Reshaping a nanobody against a Catenuloplanes MarR regulator

The starting design is a 123-residue nanobody with no reliably predicted position on its target, a DNA-binding MarR family transcriptional regulator from Catenuloplanes. All structures and binding changes here are computed, and none is confirmed by measurement.

Target sequence: MTEKTGEPASDAQILGRVASALRRADLAMLAVKERPLRKLGTSGSLYAVLVNLHVKPGQTAAELARVVGVTPQAIQPLVSKLVERGWVERRSHARHAGIQELHLTDEGLRETGRADRVMAHLDDHLRTSLGPADYDRLADLLGRVVDHLADWSPPADA

Starting nanobody: QVQLQESGGGLVQAGGSLRLSCAASERIFYNRPMGWFRQAPGREREFLAQIGRLFFSTYYAESVKDRTTISRDNAKNTVYLEMNNLNADDTGIYFCAAGRYGTFSSGNSAHYWGQGTQVTVSS

Structure prediction before any mutation:
């Protein structure tokens, strides 16, 4: 397939783009995770909040909404549910009393670990299926994609 | 200025223990796998341990697995290396590293390196 100047991309060119492959892989992974997470009393969205608080404790709800990829309206019920369960707690900010930081409780960390074991089992399947070398290379390449997106600017007339 | 800074090196008695720390800027530490390497005099830099950003996973070089622990504190942007039962072969410069994804031992290169801290094991 050869891209021609000025013409719309062909179906084969679009389907061959890395962005299309990434979307398809992500949707497939979300689909297989849903039922196991639900059995643990969590969901894809609740797990995302828990994992991000593990990665960076002390985030505000606004920061979490941004990194989880949901609206400010959508993050509040997720946080409230986790607080109600005793998995997340709110703490006052040391220097800014009006700001509430979010932290995993000890129970929250344990429950995140239980959910993570489901994710680790899926991940082990991928590692076995692709082989360790290809799995590690894929992970490195995906990280490079993320790093280079900060440098991209849209075309001037876009 | 300093993106990764190792500390905790120095002179250690044979049979003793080592605890190294690596303080990182948030930009370098956030959402990245972290690792430790070392370089003995006249030798190539060797992988010791790594810890993933997610999934609570660690990976160790077989030569040191039984006596080595890597850990991280995401609130402090710090990664640690503890190594017990040291011997003269453990003498060298120990480096902290931050990667993108994957394991350092499978061909991935670290994206950021610390300056290293000297560890010397005496008999």

Residues are numbered sequentially along each chain, not by an antibody scheme. Each candidate is built on the best design so far, the baseline, and compared with it.

The first candidate is G102D in CDR3, where the glycine has no assignable contacts. Under this swap, predicted affinity for the target goes down. The nanobody still has no settled position, so contacts cannot explain the loss.

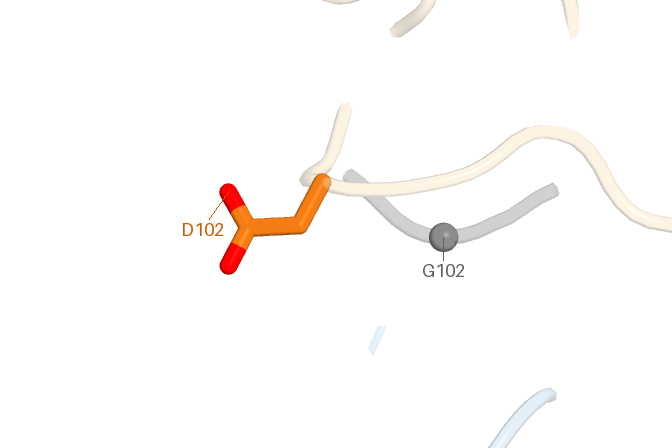
G102D, with the old binder laid onto the new pose, the old residue gray and the new orange; target residues, blue in other close-ups, are too distant to draw. Here and below, any dashes link polar atoms that lie close in one sampled model; only those that persist from model to model count as bonds in the text.

N108G removes a CDR3 side chain whose partners are likewise unknown. The predicted result for binding is rough parity with the baseline. Placement remains uncertain, and the swap is not kept.

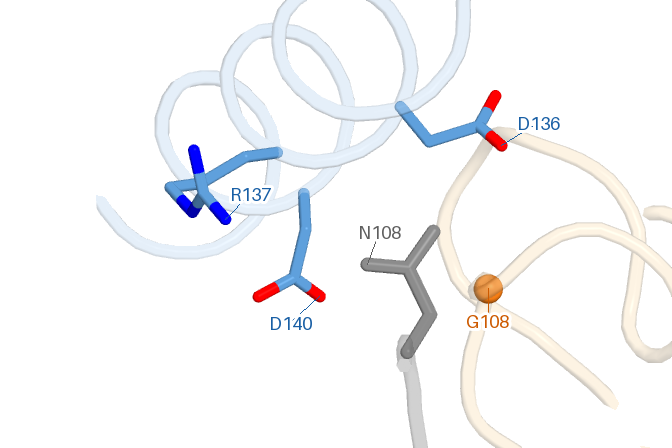
N108G, with target Asp136, Arg137 and Asp140.

Y101G takes an aromatic ring, also without defined contacts, out of CDR3. Due to this swap, the modelled interaction is reinforced, and the candidate becomes the baseline. The nanobody now has a defined position, with Gly101 just brushing target Ala139 and Asp140. The tyrosine may have been too bulky to sit against this helix, or glycine may allow a bend the loop needs.

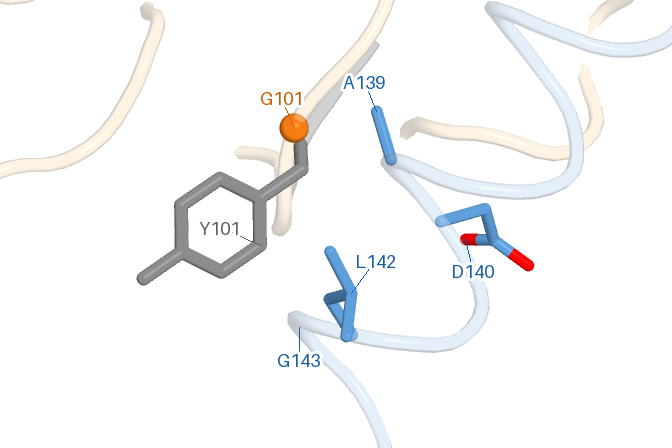
Y101G, with target Ala139, Asp140, Leu142 and Gly143.

G101P puts proline in place of that glycine beside target Ala139 and Asp140. Against the baseline, it is predicted to leave the nanobody a far poorer binder. The defined position is lost. Since glycine beats both tyrosine and proline, this spot probably needs minimal bulk, backbone freedom or both.

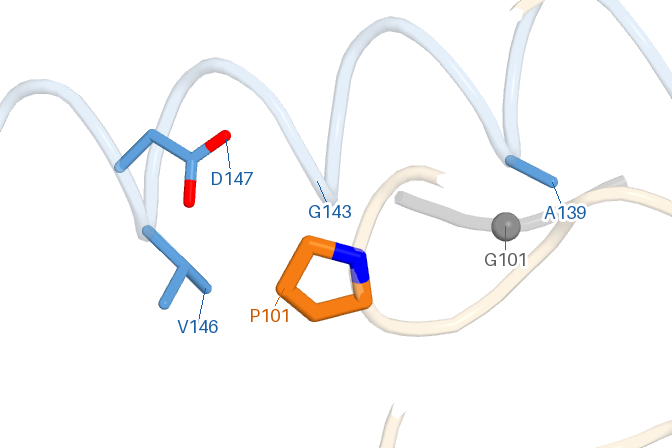
G101P laid onto the earlier design's pose, with target Ala139, Gly143, Val146 and Asp147.

L54V shortens a CDR2 leucine that rests against target Val51 and His54. Predicted affinity falls steeply, and the variant cannot be placed reliably. Valine is still hydrophobic, but it branches closer to the backbone and may not reach the surface that leucine covers.

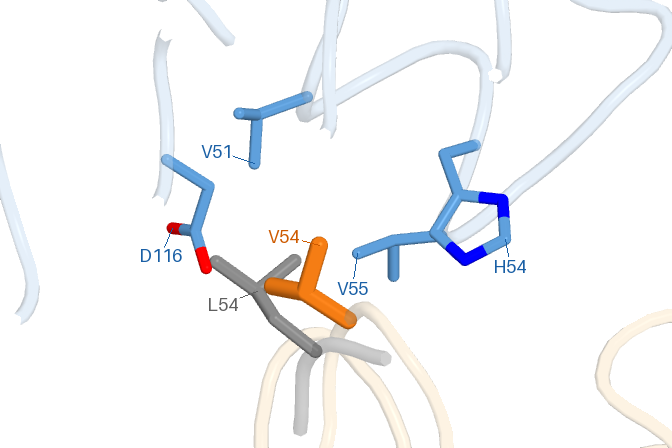
L54V, with target Val51, His54, Val55 and Asp116.

G102H adds a ring where the baseline's glycine grazes target Asp136 and Ala139. The computed result is a large loss of binding, with no dependable pose. Aspartate also lost ground here, in the starting design, which suggests a limit on space or loop shape more than a charge preference.

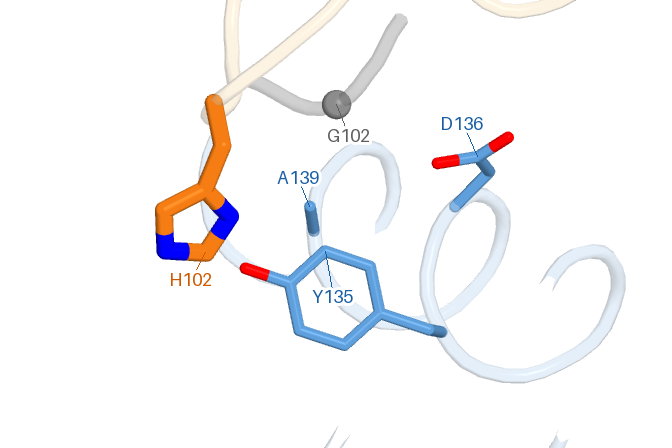
G102H laid onto the earlier design's pose, with target Tyr135, Asp136 and Ala139.

L54G removes the leucine side chain that meets target Val51 and His54. The modelled interaction is undermined, and placement becomes uncertain. Both replacements point to a need for leucine's reach and shape, although the contacts do not explain why glycine costs less than valine.

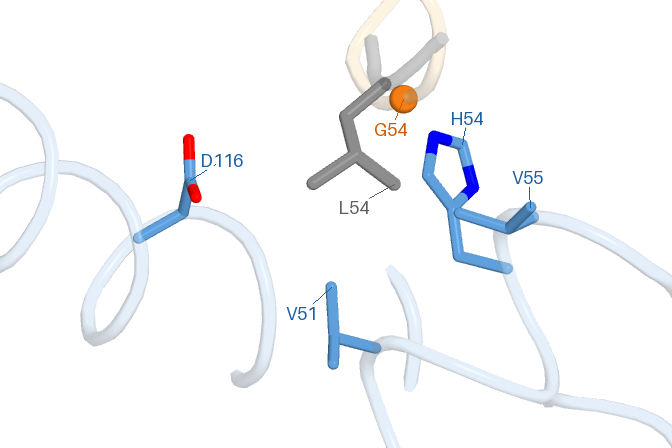
L54G, with target Val51, His54, Val55 and Asp116.

G102S/Y112G changes two CDR3 residues: Gly102, in light contact with target Asp136 and Ala139, and Tyr112, which has no consistent target partner. The pair is predicted to make a much poorer binder, without a settled position. Serine could crowd the loop, or losing the tyrosine could weaken its internal support, but the two effects cannot be separated.

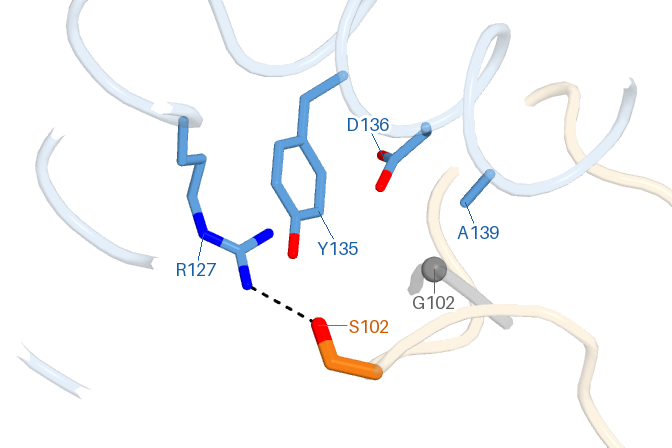
G102S from the paired swap, with target Arg127, Tyr135, Asp136 and Ala139.

R32G replaces a CDR1 arginine that forms a salt bridge with target Asp147. Under this swap, expected affinity drops sharply. No clear pose remains, plausibly because the charge pair helps anchor CDR1, though glycine may also loosen the loop.

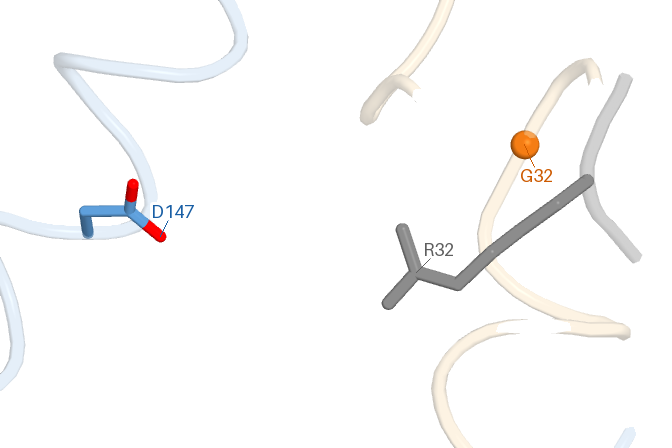
R32G, with target Asp147.

R100K keeps a positive charge in CDR3. The arginine forms salt bridges with target Asp140 and Asp147 and lies against target Gly143 and the like-charged Arg144. For binding, the prediction is a large loss relative to the baseline, and the variant has no trustworthy placement. Charge alone seems insufficient: arginine's broad, flat guanidinium offers hydrogen bonding and packing that lysine's amine may not reproduce.

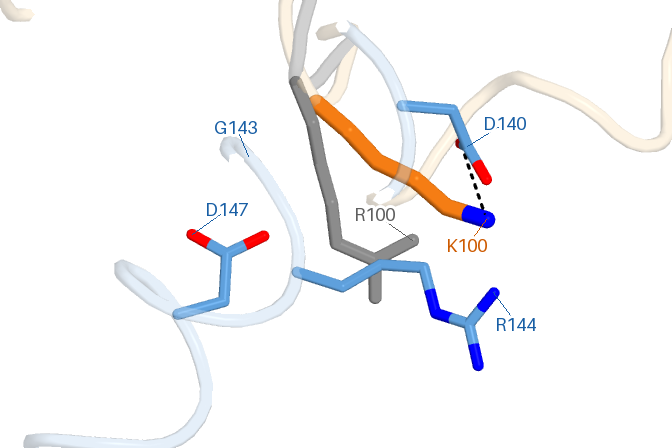
R100K, with target Asp140, Gly143, Arg144 and Asp147.

Y30D puts an acid in place of the CDR1 tyrosine lying against target Val55 and Lys56. The modelled interaction is badly undermined, and the pose becomes uncertain. Aspartate could in principle pair with the lysine, but this patch appears to prefer a ring that covers the valine and the lysine's hydrocarbon stem.

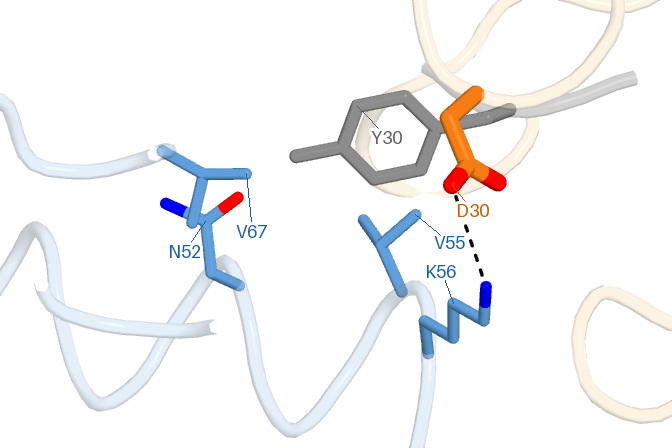
Y30D, with target Asn52, Val55, Lys56 and Val67.

N31H changes the neighbouring CDR1 asparagine, which also touches target Val55. It is predicted to leave the nanobody a far weaker binder than the baseline. With no reliable pose to inspect, one guess is that the ring fits poorly where the smaller amide sits.

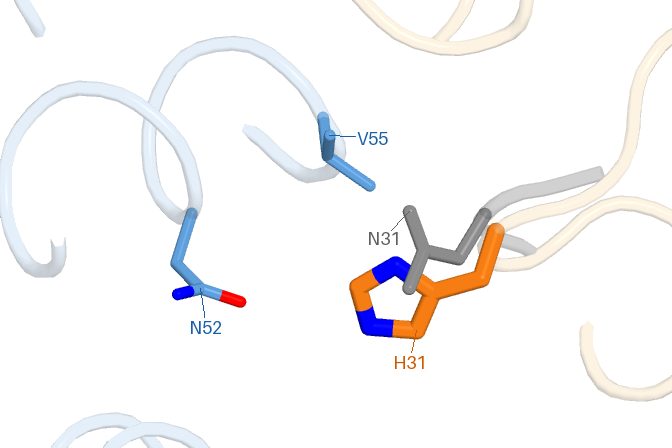
N31H laid onto the earlier design's pose, with target Asn52 and Val55.

F55S replaces a CDR2 phenylalanine that leans on target His54 and Leu109 and makes a backbone hydrogen bond to that histidine. Predicted affinity goes up, and the swap joins Y101G in the baseline. Ser55 keeps the backbone bond and adds another hydrogen bond to target His54, while the binder's Phe56 now rests against the same histidine. The small polar residue probably helps both by bonding and by making room for its neighbour.

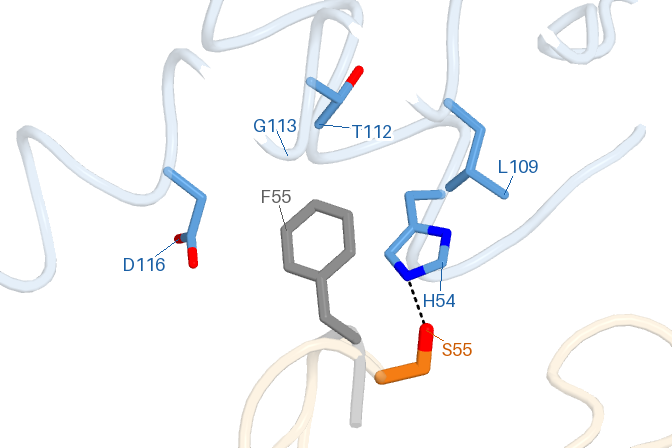
F55S, with target His54, Leu109, Thr112, Gly113 and Asp116.

S57R/T103Q changes CDR2 Ser57, which has no lasting target contact, and CDR3 Thr103, whose backbone hydrogen bonds to target Asp136. The predicted result is a gain in binding over the baseline, and both swaps are kept. Arg57 lies against target Ala120 and forms a salt bridge with target Asp124, while Gln103 retains the backbone bond. The new charge pair is a plausible explanation, but neither swap is tested alone, so the credit belongs to the pair.

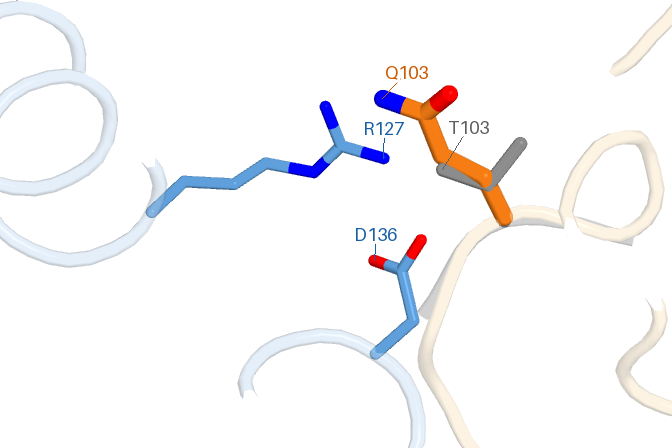
T103Q from the paired swap, with target Arg127 and Asp136.

N31Y puts tyrosine in place of the asparagine beside target Val55. Due to this swap, the computed interaction is greatly weakened, and Asn31 stays. Tyr31 only skims target Val67 and gives up the Val55 contact, and a new salt bridge from the binder's Arg57 to target Asp123 does not compensate. Together with histidine, this suggests that rings fit poorly at position 31.

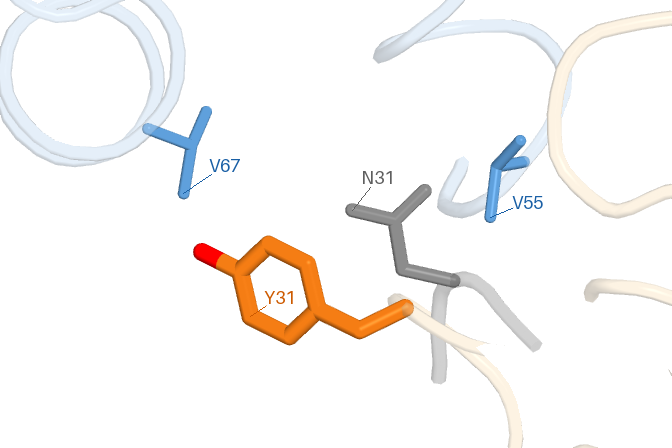
N31Y, with target Val55 and Val67.

The best design overall is F55S/S57R/Y101G/T103Q. It is predicted to bind far better than the start, with moderate confidence in the modelled interface.

Final nanobody: QVQLQESGGGLVQAGGSLRLSCAASERIFYNRPMGWFRQAPGREREFLAQIGRLSFRTYYAESVKDRTTISRDNAKNTVYLEMNNLNADDTGIYFCAAGRGGQFSSGNSAHYWGQGTQVTVSS

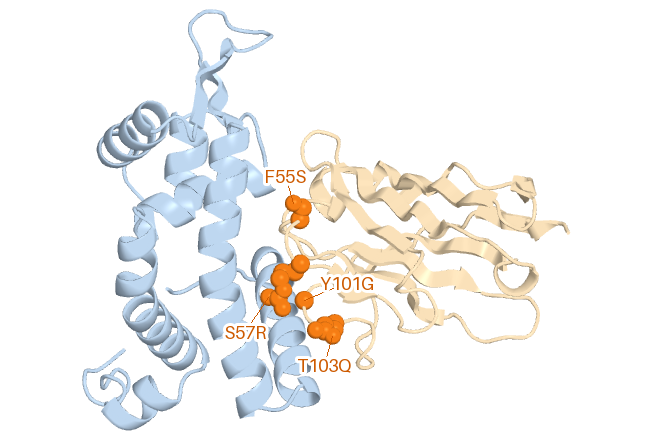
The whole final complex, with the target pale blue, the binder pale orange and side chains that differ from the start as orange spheres.

The predictions favor a binder that combines close packing around target Val51, His54 and Val55 with arginines facing the target's helical aspartates. For the packing, they prefer an aromatic Tyr30, a compact Asn31 and a full-length Leu54, with a small, hydrogen-bonding Ser55. Beside these, Phe56 covers target His54, Leu109, Thr112, Gly113 and Asp116, though it is never varied. Also untested are the binder's Glu26, paired with target Lys56, framework Asn74, bonded to the backbone of target His54, and Ser106, bonded to target Asp136.

For the acidic surface, the predictions favor Arg32 and Arg100 facing target Asp147, and Arg57 facing target Asp124, the latter assessed only together with Gln103. They also favor glycine at binder positions 101 and 102, where CDR3 runs close to a target helix. They argue against adding bulk or rigidity at those glycines, placing a ring at 31, shortening Leu54, trading Tyr30 for an acid, removing Arg32 or treating lysine as a substitute for Arg100.